Design review of a nanobody against the KH-like domain of GTPase Der

The target was the KH-like domain of the GTPase Der from Lactobacillus helveticus.

Target sequence: QRIQSSVLNDLLLEASKLVPTPMIKGKRLRVYYMTQVSTNPPTFVVFVNDPELMHFSYERFLINQLRQNFDFAGTPIKILPRKRK

Starting nanobody, numbered sequentially along its chain: EVQLLESGGGEVQPGGSLRLSCAASGFTVRDADMSWYRQAPGKQREWVSTILTDGDTYYAESVKGRFTISRDNAKNTLYLQMSSLRAEDTAVYYCAKWAPPLKGGDRIRKSKVYWGQGTLVTVKP

Predicted starting complex, target first:
């Protein structure tokens, strides 16, 4: 299954309302957009201000939001944080 | 009609504990994502904690390890157990209910938030 980036970015917005992005030592993770780069396994690049701010618990939260909103049952999901230039 | 009524606020000494309640009507708390927020005087409303329908819980870093969000489905009530309270926890605490996104083909619709009236927590210096 391949999901359009516009749908993924609507998901990012709604997910951040439920659980705000983490703040580590006074720096908040900024998530700019997400895009799907592979389908087997489903793999998503998330462009951020600093990949070191992507705490594993927030990554897991995003994976769970993808599973709840789309049909990825039984499939590992990969999230790859990348610094936006 | 969705209604949320917070209670359990009051004055407490530093290091003390309080349990906040949010009695819900117009929906079943088990079926909704729900959050606690707080607002100190002169500051913006600040996220505290979220519980999802599947039971997963999330906390702001400032309260992690001291606060516990939970629900009692039989009483249709959301709770926030607060311990090791500090002066900076002084605020009006609000319960929030999130409407789930509506699926419309390949789209995620915007969530709607319902707010309670708030309950005041004062941690004395």
């Amino acid at each position: 299954q391949r999901i359009q980036s516009s749908v993924l970015n609507d998901l990012l917005l709604e997910a951040s309302k439920l659980v705000p992005t983490p703040m580590i030592k006074g720096k908040r993770l900024r998530v700019y957009y997400m895009t799907q780069v592979s389908t087997n396994p489903p793999t998503f690049v998330v462009f951020v201000n600093d990949p070191e701010l992507m705490h594993f618990s927030y990554e897991r939260f995003l994976i769970n939001q993808l599973r709840q909103n789309f049909d990825f049952a039984g499939t590992p999901i990969k999230i790859l944080p990348r610094k936006r230039k | 009609e969705v209604q949320l009524l917070e209670s359990g606020g009051g004055e407490v000494q530093p290091g003390g504990s309080l349990r906040l309640s949010c009695a819900a009507s117009g929906f079943t708390v088990r079926d909704a994502d729900m959050s606690w927020y707080r607002q100190a005087p002169g500051k913006q409303r600040e996220w505290v904690s979220t519980i999802l329908t599947d039971g997963d819980t999330y906390y702001a870093e400032s309260v992690k390890g001291r606060f516990t969000i939970s629900r009692d489905n039989a009483k249709n009530t959301l709770y926030l157990q607060m311990s090791s309270l500090r002066a900076e926890d002084t605020a009006v605490y609000y319960c929030a209910k999130w409407a789930p996104p509506l699926k419309g083909g390949d789209r995620i619709r915007k969530s709607k938030v319902y707010w309670g009236q708030g309950t005041l927590v004062t941690v004395k210096p």

All structures and effects on binding described here were computed predictions, and none was measured in a laboratory.

Variant 1. With p.Leu52Phe/p.Tyr58Ile/p.Trp98Gln/p.Lys110Tyr, predicted affinity fell sharply against the starting design, which served as the baseline. Binder Leu52 had rested on target Leu18 and Phe61, binder Tyr58 on target Val19 and Phe61, and binder Trp98 on target Lys17 and Leu18, while binder Lys110 had only grazed target Glu14. The variant could not be placed reliably on the target. Reshaping so much of a mostly hydrophobic patch probably spoiled the fit, though no single edit could be blamed.

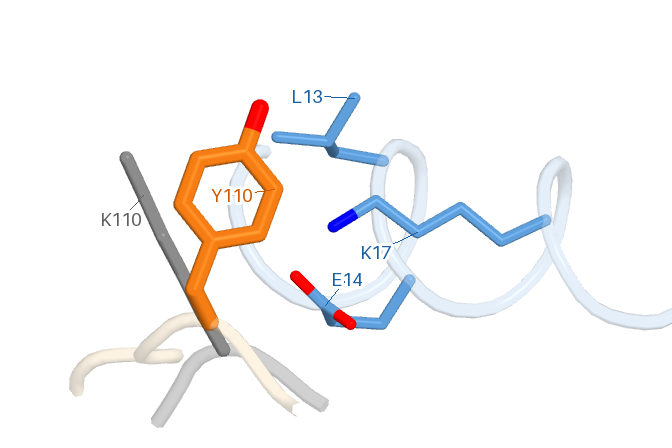
The binder edit p.Lys110Tyr overlaid on the baseline pose, with the old side chain gray, the new one orange, and target Leu13, Glu14 and Lys17 blue. In every panel, a dashed line is a polar contact in that particular model; the discussion ignores those that don't recur across predictions.

Variant 2. The edits p.Thr50Tyr/p.Trp98Arg sent computed binding far down. In CDR2, binder Thr50 had hydrogen-bonded to the backbone of target Leu18 and nestled against target Leu18 and Val19. Tyrosine may have been too large for that spot, while arginine at CDR3 position 98 exchanged a broad aromatic face for a flexible, charged chain. No dependable complex emerged.

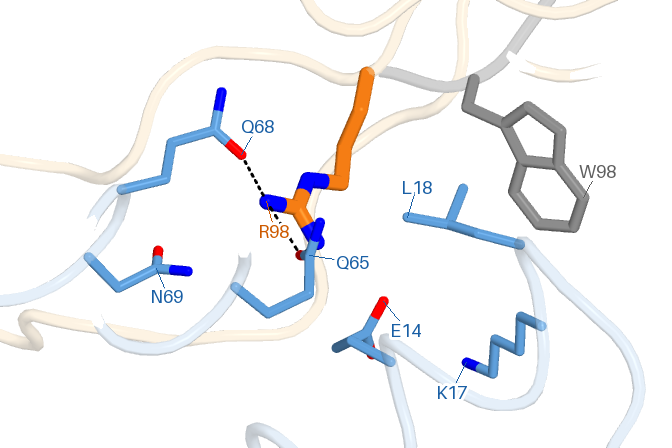
The edit p.Trp98Arg, with target Glu14, Lys17, Leu18 and Gln65.

Variant 3. Predicted affinity decreased greatly with p.Thr50Asn/p.Arg109Gly, and the binding geometry became uncertain. Binder Arg109 had merely brushed target Glu14, so suspicion fell on the loss of binder Thr50, whose hydroxyl and methyl groups suited a site offering both backbone and nonpolar side chains. Glycine could also have loosened CDR3.

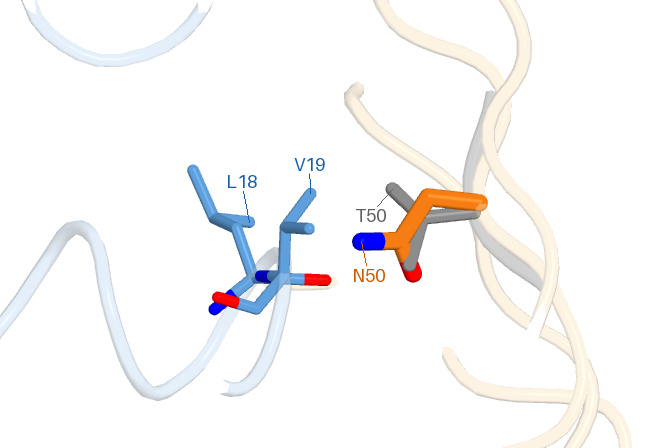
The edit p.Thr50Asn overlaid on the baseline pose, beside target Leu18 and Val19.

Variant 4. For p.Tyr58Glu/p.Asp106Asn, computed binding went down steeply, leaving no trustworthy pose. Binder Asp106 had made only glancing contact with target Val7. The likelier cause was at binder position 58, where a carboxylate, which is costly to remove from water, replaced the ring that had covered target Val19 and Phe61.

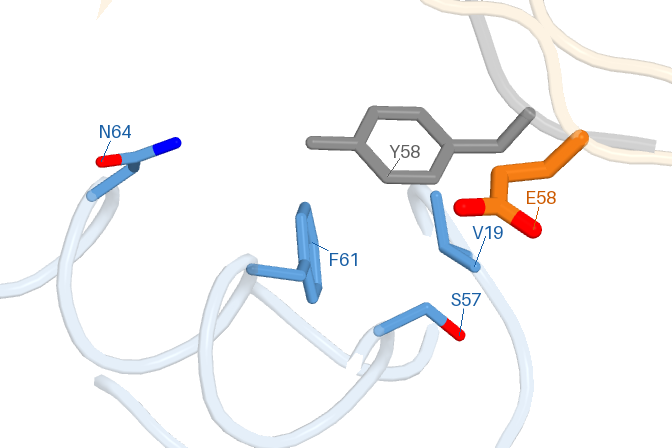
The edit p.Tyr58Glu, with target Val19, Ser57, Phe61 and Asn64.

Variant 5. The pair p.Thr50Gln/p.Leu52Met brought a large fall in predicted affinity. Both original binder residues were compact, branched and in contact with target Leu18. The replacements kept roughly the same polarity but were longer and more flexible, suggesting that shape mattered here. The modelled complex was too uncertain to confirm this.

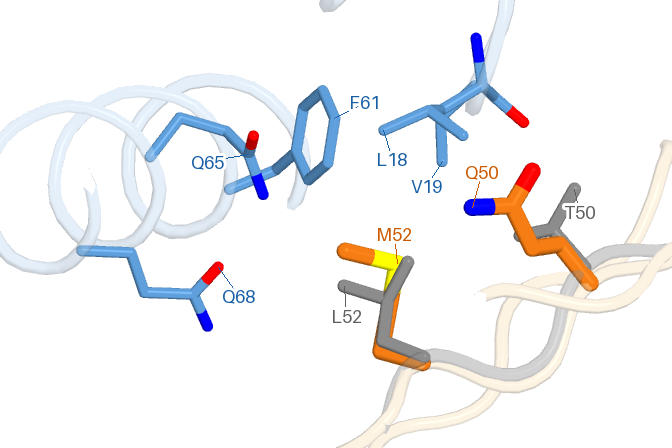
The edits p.Thr50Gln/p.Leu52Met overlaid on the baseline pose, near target Leu18, Val19 and Phe61.

Variant 6. With p.Tyr58Arg/p.Ile108Tyr, predicted affinity stayed about level, and the baseline was kept. Binder Arg58 still lay against target Val19, presumably through its aliphatic stem, and traded target Phe61 for packing and a backbone hydrogen bond at target Ser57. Binder Ile108 had touched target Val7, Asp10 and Leu11; tyrosine gave up the first and added target Glu14 and Asn69. Target Glu14 also gained packing from binder Lys110 but lost its hydrogen bond to the side chain of binder Ser111. Gains and losses appeared to cancel.

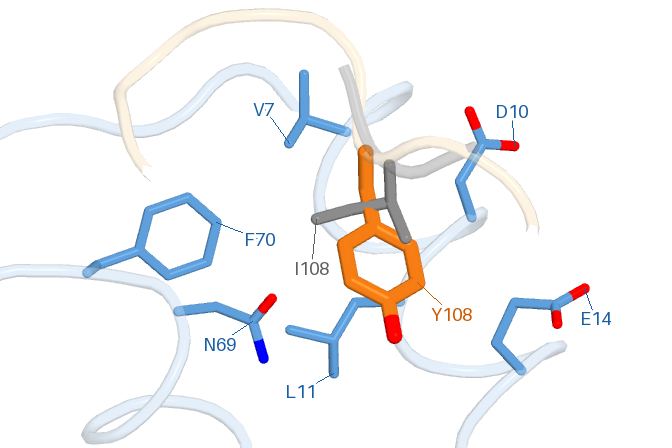
The edit p.Ile108Tyr, with target Val7, Asp10, Leu11, Glu14 and Asn69.

Variant 7. Computed binding went far down with p.Leu52Trp/p.Trp98Asp, and no convincing complex formed. Tryptophan may have overfilled the space that binder Leu52 occupied by target Leu18 and Phe61. Aspartate offered a charge complementary to target Lys17, but removed the large ring that had covered both that lysine and target Leu18.

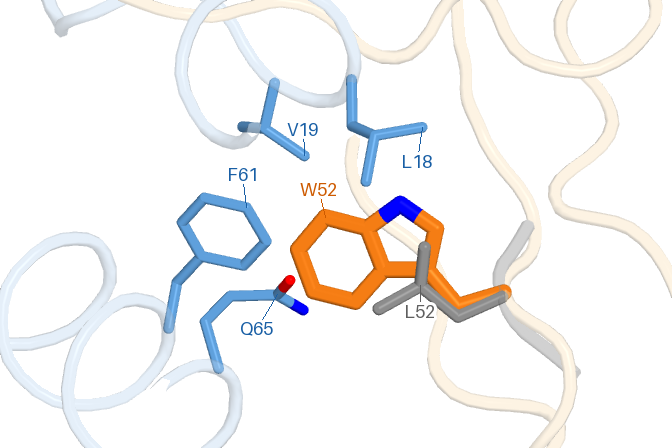
The edit p.Leu52Trp overlaid on the baseline pose, with target Leu18, Val19, Phe61 and Gln65.

Variant 8. The set p.Asp56Gln/p.Tyr58Trp/p.Trp98Gln/p.Ser111Val decreased predicted affinity severely. Binder Asp56 had scarcely reached target Asn64, but the other edits altered aromatic packing on target residues 17 to 19 and removed the hydroxyl through which binder Ser111 bonded to target Glu14. Without a reliable pose, their separate effects remained unknown.

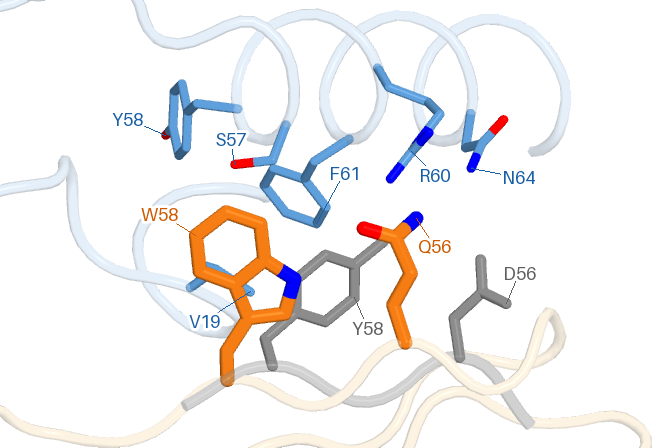
The edits p.Asp56Gln/p.Tyr58Trp, with target Val19, Ser57, Arg60, Phe61 and Asn64.

Variant 9. With p.Ile108Tyr/p.Ser111Thr, predicted affinity fell. Binder Tyr108 made the same contacts as in variant 6, and binder Thr111 preserved serine's hydrogen bonding to target Glu14 while adding packing against it. These contacts did not explain the decline.

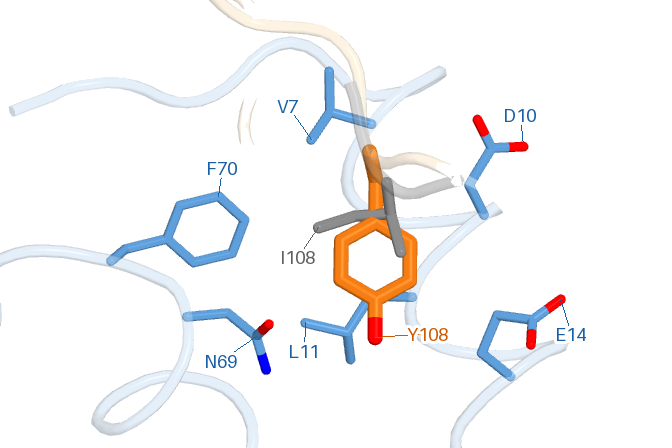
The edit p.Ile108Tyr among target Val7, Asp10, Leu11, Glu14 and Asn69.

Variant 10. Computed binding went down for p.Leu52Gly/p.Asp56Leu/p.Asp106Pro/p.Ile108Trp. Binder Gly52, Pro106 and Trp108 held no lasting contact with the target, and binder Leu56 only skimmed target Asn64, as aspartate had. Hydrogen bonds appeared from binder Trp47 to the backbone of target Leu18 and from binder Thr53 to target Gln68, but apparently did not repay the packing lost at binder positions 52 and 108.

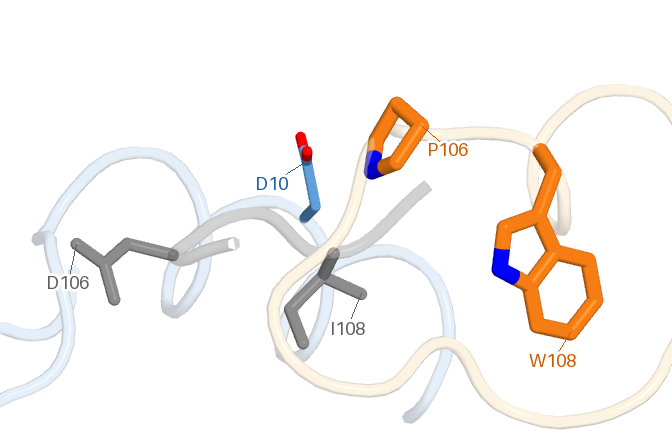
The edits p.Asp106Pro/p.Ile108Trp with target Asp10, the old binder overlaid on the new pose.

Variant 11. Combining p.Leu52Tyr/p.Tyr58Arg made predicted affinity fall sharply and left the nanobody without a well-defined placement. Both original binder residues had leaned on target Phe61. Because binder Arg58 had been tolerated in variant 6, the bulkier residue at position 52 was the stronger suspect, although the arginine had a different partner edit there.

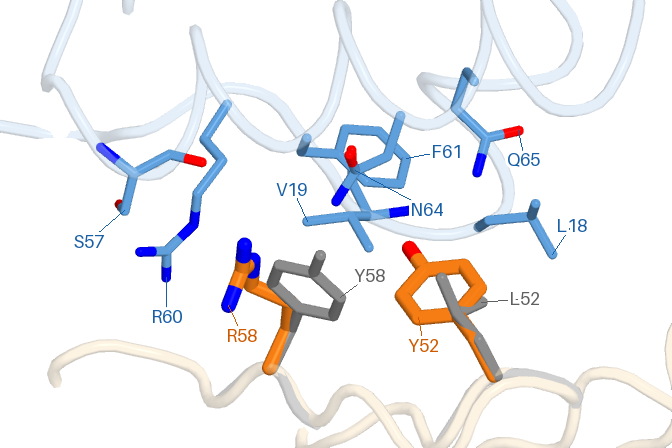
The edits p.Leu52Tyr/p.Tyr58Arg overlaid on the baseline pose, with target Leu18, Val19, Ser57 and Phe61.

Variant 12. For p.Asp33Phe/p.Thr50Tyr/p.Tyr58Trp/p.Trp98Tyr, the decrease in predicted affinity was large. All the replaced binder residues, including Asp33 in CDR1, had contacted target Leu18 or Val19, and no credible pose survived. Aromatic rings often suit hydrophobic surfaces, but here the added bulk probably crowded a patch that was already covered.

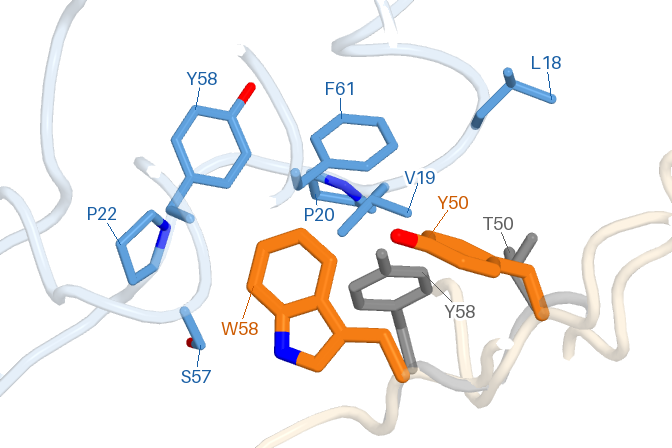
The edits p.Thr50Tyr/p.Tyr58Trp overlaid on the baseline pose, with target Leu18, Val19, Pro20 and Phe61.

Variant 13. With p.Pro101Phe/p.Leu102Lys, predicted affinity rose, and this variant became the baseline. Neither CDR3 position had previously kept a steady hold on the target. Binder Phe101 now lay against Leu11, Glu14 and Ala15 on one face of a target helix, while binder Lys102 remained unengaged. The gain plausibly came from the ring covering more nonpolar surface, though the edits were not tested apart.

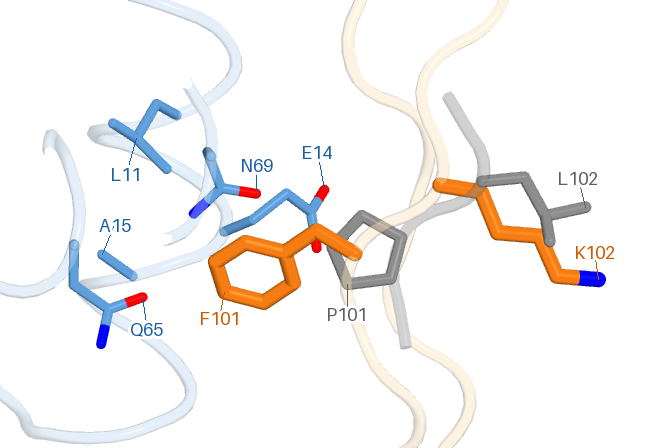
The edits p.Pro101Phe/p.Leu102Lys, with target Leu11, Glu14, Ala15, Gln65 and Asn69.

Variant 14. Computed binding went up with p.Lys103Met/p.Asp106Asn, and both edits joined the baseline. Binder Lys103 had lacked a consistent partner, whereas methionine reached target Phe70, a favorable pairing of a flexible, sulfur-containing chain with an aromatic ring. Binder Asp106 had grazed target Ser6 and Val7, and asparagine grazed only the latter. The new packing was a reasonable explanation, but removing the charges may also have mattered.

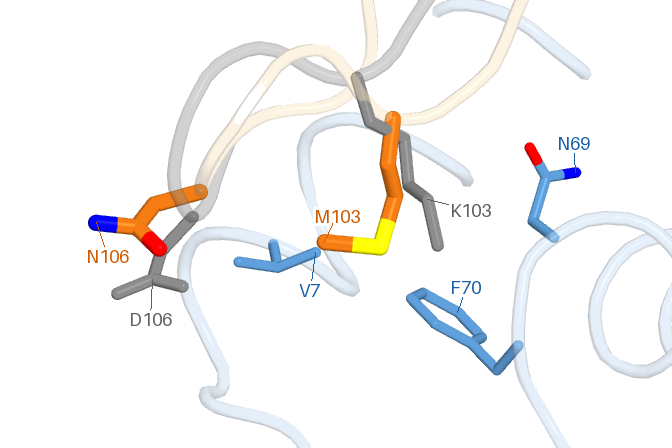
The edits p.Lys103Met/p.Asp106Asn, with target Val7, Asn69 and Phe70.

Variant 15. The pair p.Arg30Ser/p.Gly55Glu decreased predicted affinity and was not kept. Neither binder position had a stable target contact before or after, yet binder Ile108 lost the packing it had by then acquired against target Asn69. Replacing glycine may have strained the CDR2 turn, but the contacts gave no direct explanation.

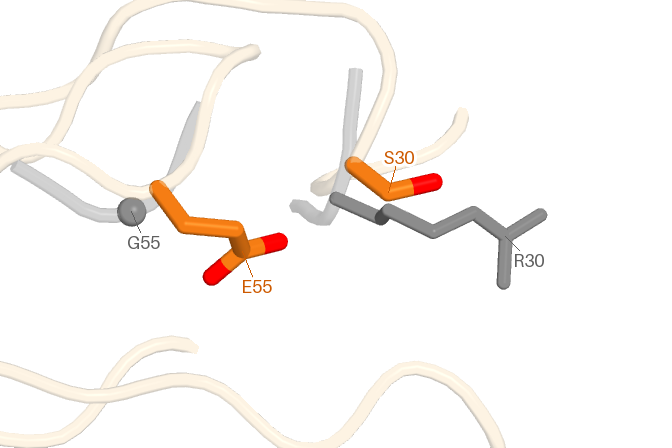
The edits p.Arg30Ser/p.Gly55Glu, with no target residue near enough to draw.

Variant 16. Predicted affinity fell steeply with p.Thr50Ile/p.Trp98Glu, and the pose became unreliable despite the remodelled CDR3. Isoleucine retained the branching of binder Thr50 but had no hydroxyl to offer the backbone of target Leu18. Glutamate removed the ring that had covered target Lys17 and Leu18. Either loss might have been enough.

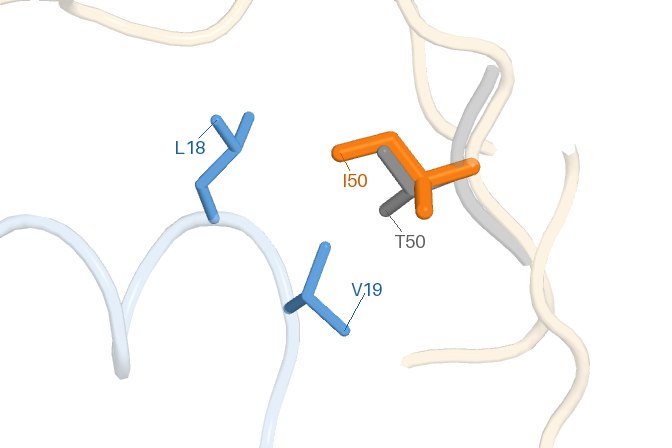
The edit p.Thr50Ile overlaid on the baseline pose, beside target Leu18 and Val19.

Variant 17. The edits p.Thr53Ser/p.Ala99Thr left computed binding essentially unchanged, so the baseline stood. Neither position engaged the target steadily in either form. Elsewhere, binder Met103 gained contact with target Val7, and target Asp10 gained packing from binder Arg107 and a hydrogen bond from the backbone of binder Ile108. Perhaps offsetting this, binder Ile108 left target Asn69, and the side chain of binder Ser111 lost its bond to target Glu14.

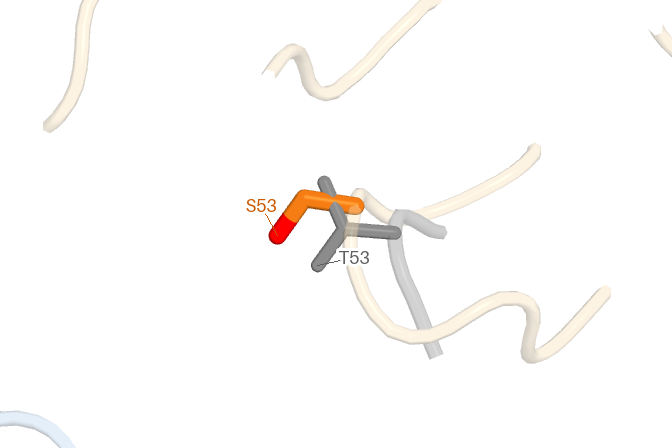
The edit p.Thr53Ser, with no target residue within drawing range.

Variant 18. With p.Phe101Arg/p.Asn106Leu, computed binding went down. Binder Phe101 had covered target Leu11, Glu14, Ala15 and, in this baseline, Leu18; arginine exchanged all of that for a hydrogen bond to target Gln65. Binder position 106 stayed at the fringe of target Val7, and a baseline salt bridge between binder Asp56 and target Arg60 disappeared. The polar contact seemed a poor substitute for the ring's packing.

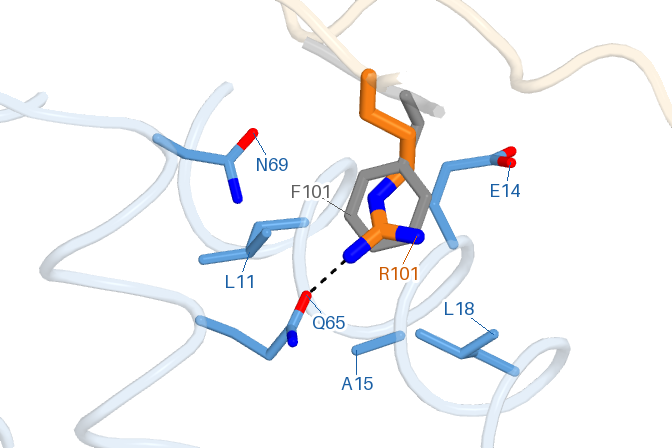
The edit p.Phe101Arg, with target Leu11, Glu14, Ala15, Leu18 and Gln65.

Variant 19. Predicted affinity increased with p.Arg30Ser/p.Asp54Asn/p.Ala99Thr/p.Phe101Tyr, which became the baseline. Binder Tyr101 kept the packing against target Leu11, Glu14 and Leu18, exchanged target Ala15 for Asn69, and hydrogen-bonded to target Gln65 and Asn69. Binder positions 30 and 99 still had no steady partner, and the faint contact of position 54 shifted from target Asn64 to Gln68. Binder Leu52 lost touch with target Leu18, and binder Asp56 lost its salt bridge to target Arg60. Tyrosine's combination of ring and hydroxyl was the likeliest source of the gain, although no variant isolated it.

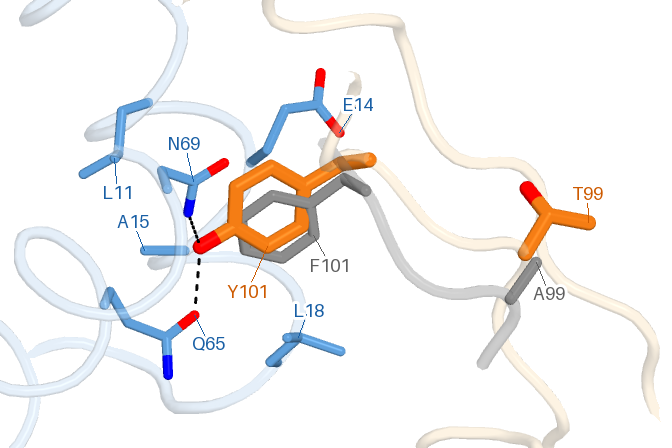
The edits p.Ala99Thr/p.Phe101Tyr, with target Leu11, Glu14, Leu18, Gln65 and Asn69.

Variant 19 was the best design overall, with predicted affinity far above the start and a confidently modelled interface. It carried p.Arg30Ser/p.Asp54Asn/p.Ala99Thr/p.Pro101Tyr/p.Leu102Lys/p.Lys103Met/p.Asp106Asn.

Final sequence: EVQLLESGGGEVQPGGSLRLSCAASGFTVSDADMSWYRQAPGKQREWVSTILTNGDTYYAESVKGRFTISRDNAKNTLYLQMSSLRAEDTAVYYCAKWTPYKMGGNRIRKSKVYWGQGTLVTVKP

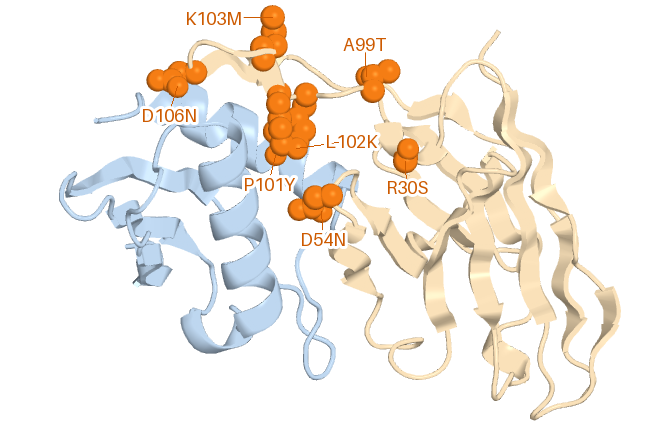
The whole final complex, with the target pale blue, the binder pale orange, and side chains that differ from the start as orange spheres.

The predictions favored keeping the original fit around target Lys17, Leu18, Val19, Pro20 and Phe61. On the binder, that meant a small hydroxyl-bearing Thr50 for the target backbone, a medium-sized aliphatic Leu52, and aromatic Trp47, Tyr58 and Trp98, with Asp33 alongside. Arginine was tolerated at binder position 58 in one combination. Computed binding went far down in every variant that replaced binder Thr50 or Trp98, or put a longer or bulkier residue at position 52. Those edits always came with others, but they were the clearest ones to avoid.

Predicted gains came with edits at binder positions that had begun with little or no packing, chiefly in CDR3. The models favored an aromatic residue over arginine at binder position 101, and in the best design tyrosine both covered target Leu11, Glu14 and Leu18 and bonded to the amides of target Gln65 and Asn69. Binder Ile108 supplied aliphatic packing by target Asp10 and Leu11, and binder Ser111 a small hydrogen-bonding partner for target Glu14; no variant enlarging either raised predicted affinity. In the final model, binder Lys102 lay against target Gln68 and Asn69, and binder Asn106 rather than Met103 met target Phe70, so the preferences there were less settled. Overall, the predictions favored an intact hydrophobic center, extended by a CDR3 ring that bridged the neighboring target helices.